# Side-chain edits in a minibinder against 4-oxalocrotonate tautomerase

The target was 4-oxalocrotonate tautomerase from Actinomycetes.

Target sequence: MPMWQIFAPEGAYDAADKRAFSNAITDVYADLAGLPRFYVVVVFEERPPGTIWVGGEPADNFVRVVIDHIARQLDTPELRDLTMEMMEATLEPFAKDRGFDWEIHIDETPLDLWRTQGLVPPPPESDEEKRWARDNAASPWQGEDADQLA

Starting binder sequence: GSLKAAKKQVRILLRANLAFKQGKQEELEKELNKAVKAMEEDAPREFVLDLAKDGLEKLEEKIDELTDEARKAYRALKKVYKKAKAEYDAENS

In silico complex, binder last:
Amino acid sequence: MPMWQIFAPEGAYDAADKRAFSNAITDVYADLAGLPRFYVVVVFEERPPGTIWVGGEPADNFVRVVIDHIARQLDTPELRDLTMEMMEATLEPFAKDRGFDWEIHIDETPLDLWRTQGLVPPPPESDEEKRWARDNAASPWQGEDADQLA
Amino acid sequence: GSLKAAKKQVRILLRANLAFKQGKQEELEKELNKAVKAMEEDAPREFVLDLAKDGLEKLEEKIDELTDEARKAYRALKKVYKKAKAEYDAENS
Repeated sequence: MPMWQIFAPEGAYDAADKRAFSNAITDVYADLAGLPRFYVVVVFEERPPGTIWVGGEPADNFVRVVIDHIARQLDTPELRDLTMEMMEATLEPFAKDRGFDWEIHIDETPLDLWRTQGLVPPPPESDEEKRWARDNAASPWQGEDADQLA
Repeated sequence: GSLKAAKKQVRILLRANLAFKQGKQEELEKELNKAVKAMEEDAPREFVLDLAKDGLEKLEEKIDELTDEARKAYRALKKVYKKAKAEYDAENS
């Protein structure tokens, strides 16, 4: 469900950093939204010098985070602002505290445009989603097809 | 609680969780004590209480692995959480 792409300079994060950062991200979603942990995908996109450009200049000290949230949309400006605060707080130890410049944003994707392991994911907060969270794995379930429009 | 106060409380709780996961017990104690102070100064909103509850449950599962100082901070946070939760529930039938 959440997809995080973290574009960063080569060498910004060692293996311990990636573990800590990825788990900090996953904990936020698992703890606050009850998501199965396997829903959270984090990809570190390490970039050689000269391949990240900001304002038409090379930016070799820059971390760009792109997040896609599938199925759980942020309904109010207050919820959106709070969500951004939480994502920034999660990012801060790995970007601001390291002296990097950074930028983050969230895209949103409808539930019916998502599949995992060939399965239609269950509705948010359904009993089937809770089972997937307990199992930390996708498994077949019976329910409405995702092709119904919201 | 104001949105500014809620953001401060969230930042502290997330940093505490990071310190806990990294095994940095002195940093964990520091952040837990900051959380206590922040939650005493401004009544937490529901989502802050939820985040604090989750953090306390994780710490309780590993309480025997904490230093005495971190354990003391955990108990202080648990006390403040219980009071804040009770006050929140009384005001939000």

All structures and binding effects described here were predicted by computation, and none was measured.

## 1. Lys21Arg and Asp54Asn

Together, the binder edits Lys21Arg and Asp54Asn tightened the predicted hold relative to the starting design. On helix 1, Arg21 kept the salt bridge to target Asp27 and added packing against target Asn23. On helix 3, Asp54 had lain near the target's Asp31, whereas neutral Asn54 hydrogen-bonded to that residue's backbone. Relief of charge repulsion may have helped, although neither edit was tested alone. This variant became the baseline.

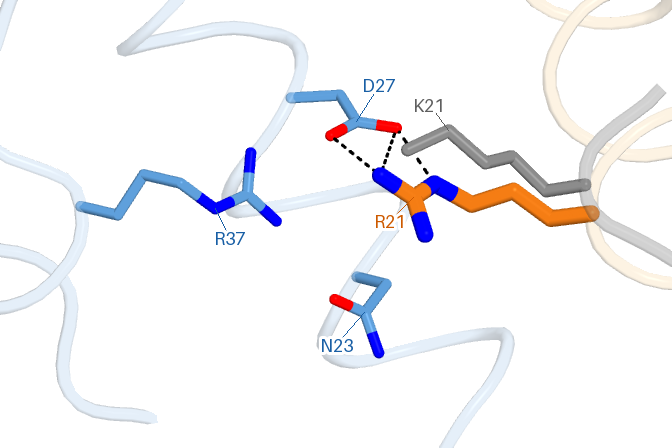
Lys21Arg beside target Asn23, Asp27 and Arg37, with the old side chain gray, the new one orange and target residues blue. These views use one predicted model apiece and draw its polar contacts as dashes; the text goes by what most predictions agree on, which may be fewer bonds.

## 2. Lys7Asn and Arg15Tyr

The modelled effect of Lys7Asn with Arg15Tyr on binding was strongly negative. From helix 1, Lys7 had paired with target Asp81, and Arg15 with target Glu92 and Asp97. The variant could not be placed reliably on the target, so the loss of charge complementarity was only a plausible cause. Neither edit was kept.

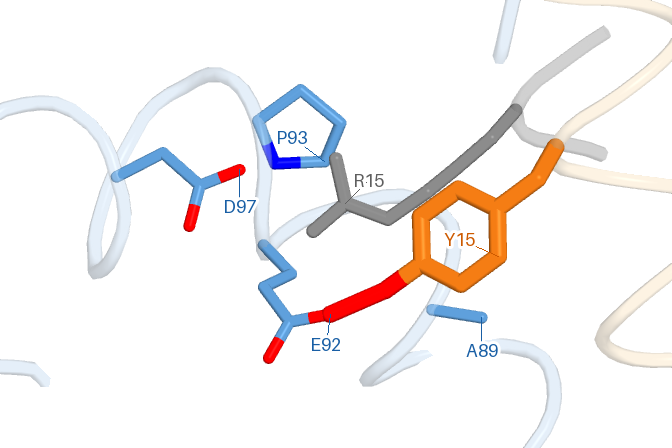
Arg15Tyr with target Ala89, Glu92, Pro93 and Asp97.

## 3. Arg11Glu and Arg45Met

Predicted affinity for the variant carrying Arg11Glu and Arg45Met fell sharply. Arg11 on helix 1 had formed salt bridges with target Glu85 and Glu92, and Arg45, in a loop, with target Glu78. No dependable bound arrangement emerged, but a carboxylate at position 11 would be expected to repel this acidic surface. The baseline stood.

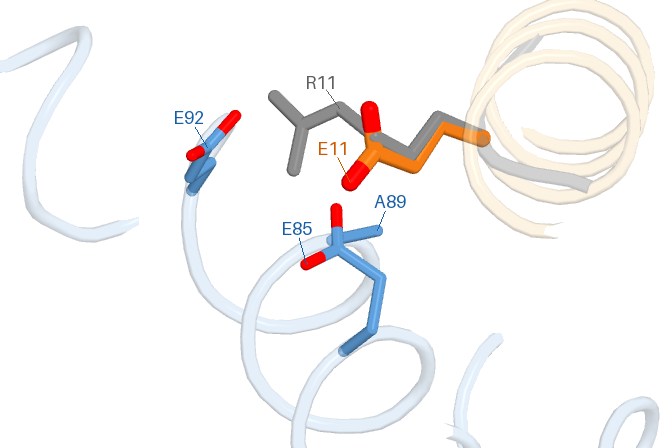
Arg11Glu near target Glu85, Ala89 and Glu92, with the variant overlaid on the earlier design's pose.

## 4. Leu51Lys

Leu51Lys left the binder's computed hold much tighter. Leu51 on helix 3 had rested against target Leu32; lysine kept that contact and also reached target Met86, presumably by virtue of its longer chain.

The binder also shifted. Its Leu3 and Ala6 met target Leu82 and its Leu14 met target Ala89, while its Arg15 lost its salt bridges and its Asn17 lost a hydrogen bond to target Asp27. The gain may therefore have reflected better nonpolar packing across the interface. Lys51 entered the baseline.

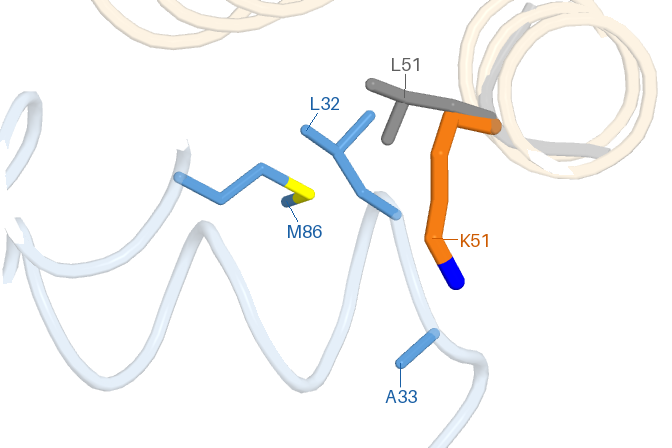
Leu51Lys near target Leu32, Ala33 and Met86, with the old binder overlaid on the new pose.

## 5. Leu14Ser

Leu14Ser had a large negative effect on predicted binding. Leu14, on helix 1, had nestled among the target's Val28, Met86, Ala89 and Thr90, whereas serine only grazed Met86 and Ala89. A small polar side chain probably left this largely hydrophobic patch poorly covered. The edit was dropped.

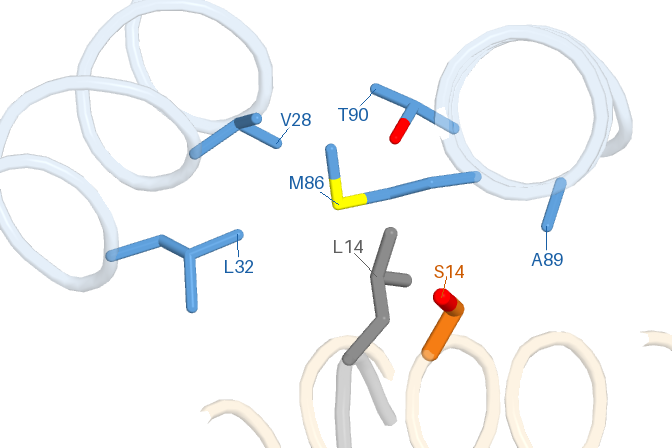
Leu14Ser among target Val28, Leu32, Met86, Ala89 and Thr90.

## 6. Asn54Val

Predicted affinity for the Asn54Val variant dropped steeply. In the baseline, Asn54 lay against target Leu32 and hydrogen-bonded to its backbone. Valine, whose side chain cannot form such a bond, touched target Asp31 instead, and binder Leu14 lost contact with target Ala89 and Thr90. The amide may thus have helped to seat the binder as a whole. Asn54 was retained.

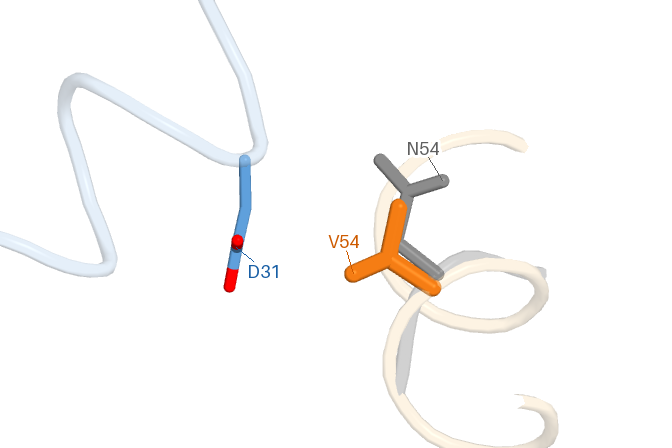
Asn54Val beside target Asp31, with the old binder overlaid on the new pose.

## 7. Arg11Glu and Arg21Ala

Arg11Glu combined with Arg21Ala left the modelled hold far looser. The edits removed the binder's partners for target Glu85 and Glu92 at position 11 and for target Asp31 at position 21, and the resulting complex was too uncertain to interpret. Charge reversal at position 11 was again a suspect, but again had not been isolated. Both edits were discarded.

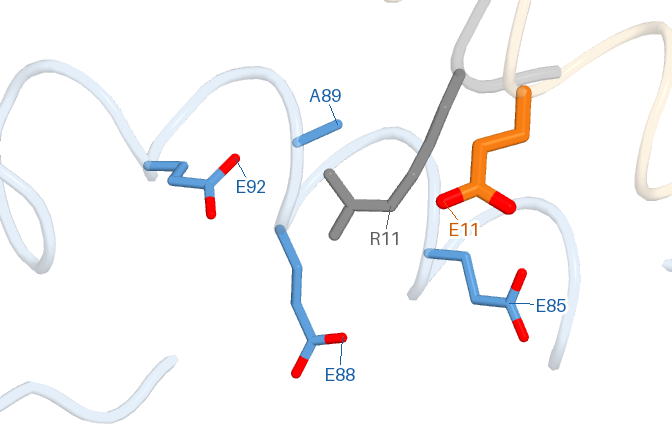
Arg11Glu with target Glu85, Glu88, Ala89 and Glu92.

## 8. Arg21Lys and Lys51Ile

The computed effect of Arg21Lys with Lys51Ile on binding was strongly negative. Lys21 formed salt bridges with target Asp27 and Asp31 but lay near the like-charged target Arg37. Ile51 touched target Leu32 and, like the original leucine, missed target Met86. This was consistent with a need for reach at position 51, although either edit could have contributed. The baseline was unchanged.

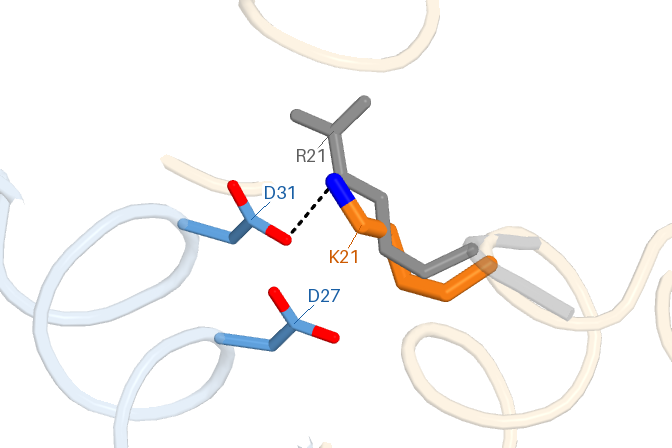
Arg21Lys beside target Asp27 and Asp31.

## 9. Leu14Val

Predicted affinity for the Leu14Val variant went up. Valine stayed against target Met86 and Ala89 but gave up target Val28 and Thr90, and the salt bridge to target Glu92 passed from binder Arg11 to Arg15. These contacts did not readily explain the gain. Set beside the serine result, it suggested that the site needed nonpolar character more than leucine's full bulk. Val14 joined the baseline.

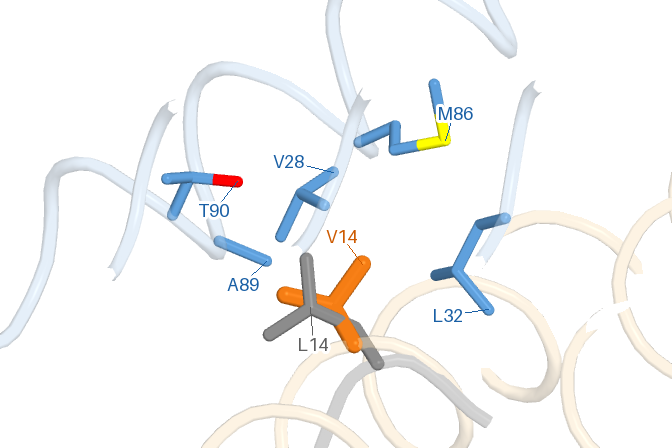
Leu14Val among target Val28, Leu32, Met86, Ala89 and Thr90.

## 10. Val10Phe and Asn54His

Val10Phe with Asn54His greatly loosened the predicted hold. On helix 1, Phe10 kept contact with target Met86 but exchanged target Glu85 for Leu82, while His54 lacked the hydrogen bond to the backbone of target Leu32. Binder Phe47 and Lys51 both parted from Met86. Crowding by the new phenyl ring, the missing hydrogen bond, or both could have been responsible. Neither edit was carried forward.

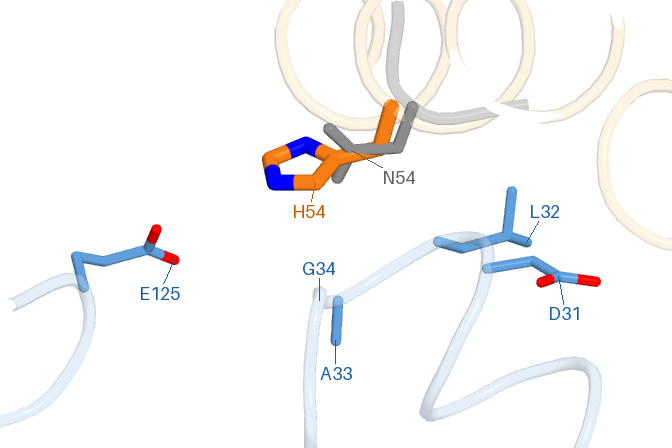
Asn54His with target Asp31, Leu32, Ala33, Gly34 and Glu125.

## 11. Arg15Met

The effect of Arg15Met on modelled binding was roughly neutral. Methionine replaced the salt bridge to target Glu92 with packing against that residue and target Ala89. Binder Arg11 resumed its pairing with Glu92, which may have compensated. The baseline kept Arg15.

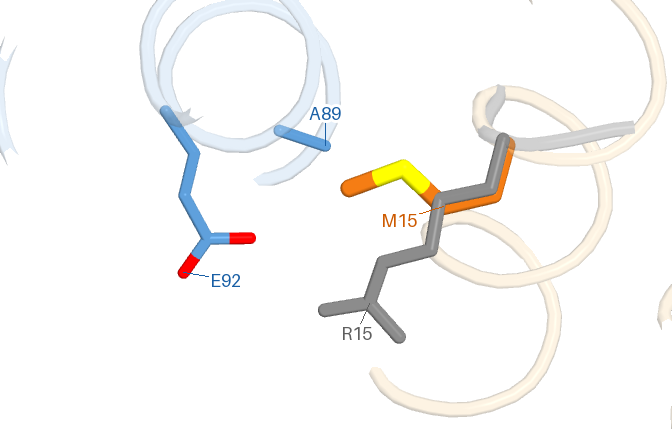
Arg15Met beside target Ala89 and Glu92.

## 12. Lys7Arg

Predicted affinity for the Lys7Arg variant stayed about the same. Arginine preserved the salt bridge to target Asp81 and the contact with target Glu85, suggesting that either long cationic side chain could serve. Lys7 remained.

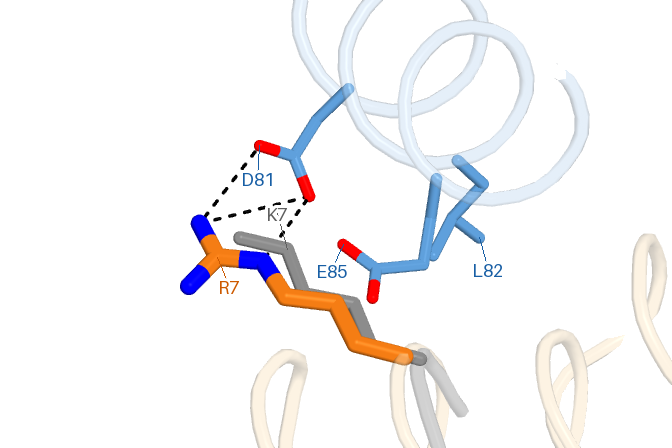
Lys7Arg with target Asp81, Leu82 and Glu85.

## 13. Asn17Tyr

Asn17Tyr left the computed hold much as it was. Like asparagine, tyrosine at this helix 1 position hydrogen-bonded to target Asp31 and lay against it and target Leu32. Binder Arg21 gained a salt bridge to target Asp27 but approached target Arg37, changes that may have offset each other. The edit was not adopted.

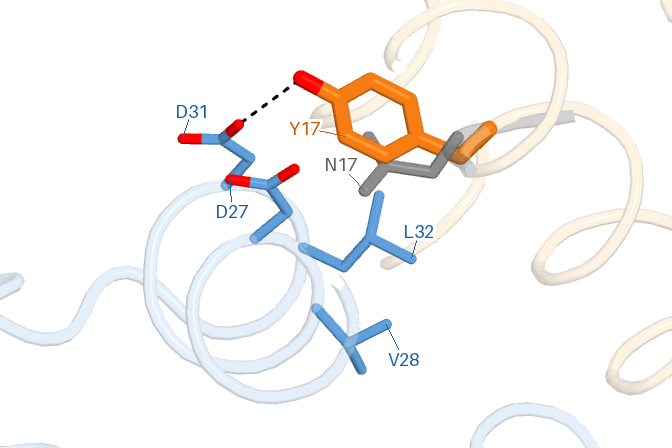
Asn17Tyr among target Asp27, Val28, Asp31 and Leu32.

## 14. Arg45Tyr

Arg45Tyr had an essentially neutral effect on predicted binding. Tyrosine still leaned on target Glu78 but could not form arginine's salt bridge, implying that this loop charge contributed little. Arg45 stayed in the baseline.

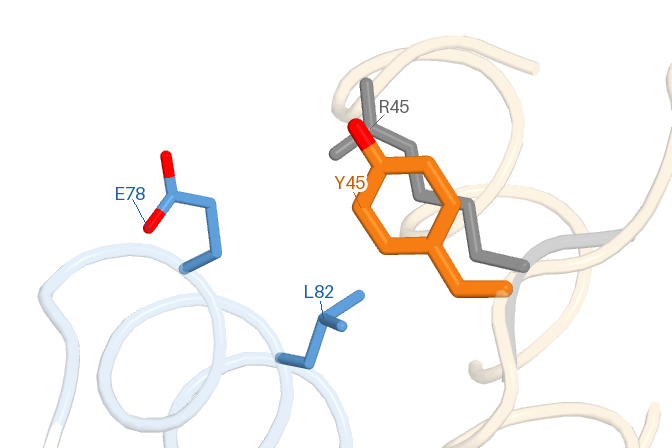
Arg45Tyr beside target Glu78 and Leu82.

## 15. Arg11His and Leu18Tyr

Predicted affinity for the variant with Arg11His and Leu18Tyr fell far below the baseline. His11 touched target Ala89 but lost arginine's packing and salt bridge with target Glu85. Farther along helix 1, Tyr18 kept leucine's contact with target Ala24 and extended to target Ala89 and Pro93. The cost of the lost ion pair could not be separated from any cost of the larger ring, and both edits were dropped.

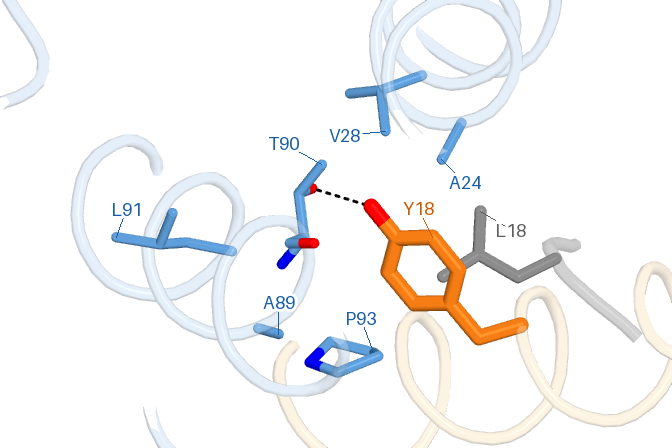
Leu18Tyr with target Ala24, Val28, Ala89, Thr90, Leu91 and Pro93.

## 16. Gln9Leu

Gln9Leu left the modelled hold about unchanged. Neither side chain at this helix 1 position made lasting contact with the target, and the loss of packing between binder Ala6 and target Leu82 carried no evident penalty. Gln9 was kept.

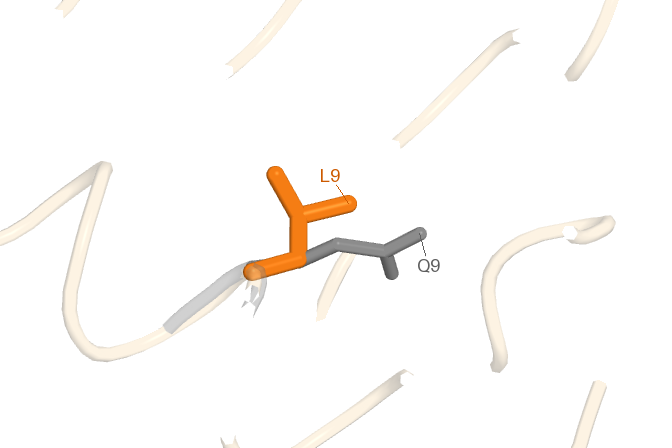
Gln9Leu, with no target residue near enough to be drawn.

## What the predictions favored at this target

The best design carried Leu14Val, Lys21Arg, Leu51Lys and Asp54Asn. Its predicted binding was far better than that of the start, and its interface was modelled with confidence.

Final binder sequence: GSLKAAKKQVRILVRANLAFRQGKQEELEKELNKAVKAMEEDAPREFVLDKAKNGLEKLEEKIDELTDEARKAYRALKKVYKKAKAEYDAENS

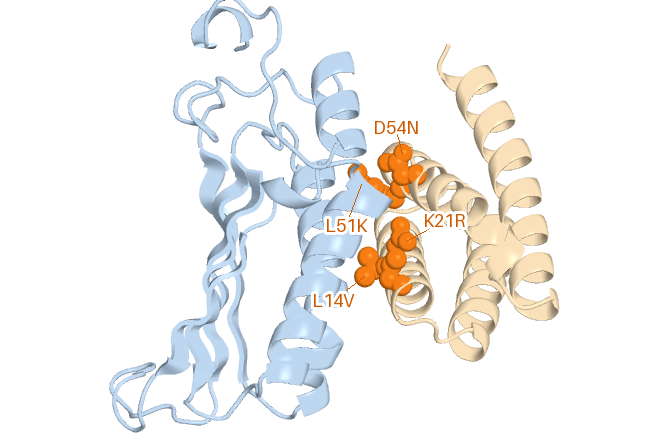
The final complex, with the target pale blue, the binder pale orange and side chains that differ from the start as orange spheres.

The predictions favored a binder that covered the target's nonpolar Leu32, Leu82, Met86 and Ala89 and met the surrounding carboxylates with basic or neutral polar groups. Single edits gave the clearest preferences: a long lysine at binder position 51, reaching target Leu32 and Met86; a compact hydrophobic residue at 14; and an asparagine at 54, hydrogen-bonded to the target backbone. Paired edits suggested, less firmly, keeping positive charge at binder positions 7, 11 and 21 and aliphatic residues at 10 and 18. Positions 9, 15, 17 and 45 each tolerated a quite different side chain.

The predictions disfavored serine at binder position 14 and valine at 54, and ranked leucine at 51 well below lysine. With the caution due to paired edits, they also argued against acidic residues facing the target's carboxylates, replacement of Arg11, and aromatic bulk at 10 or 18.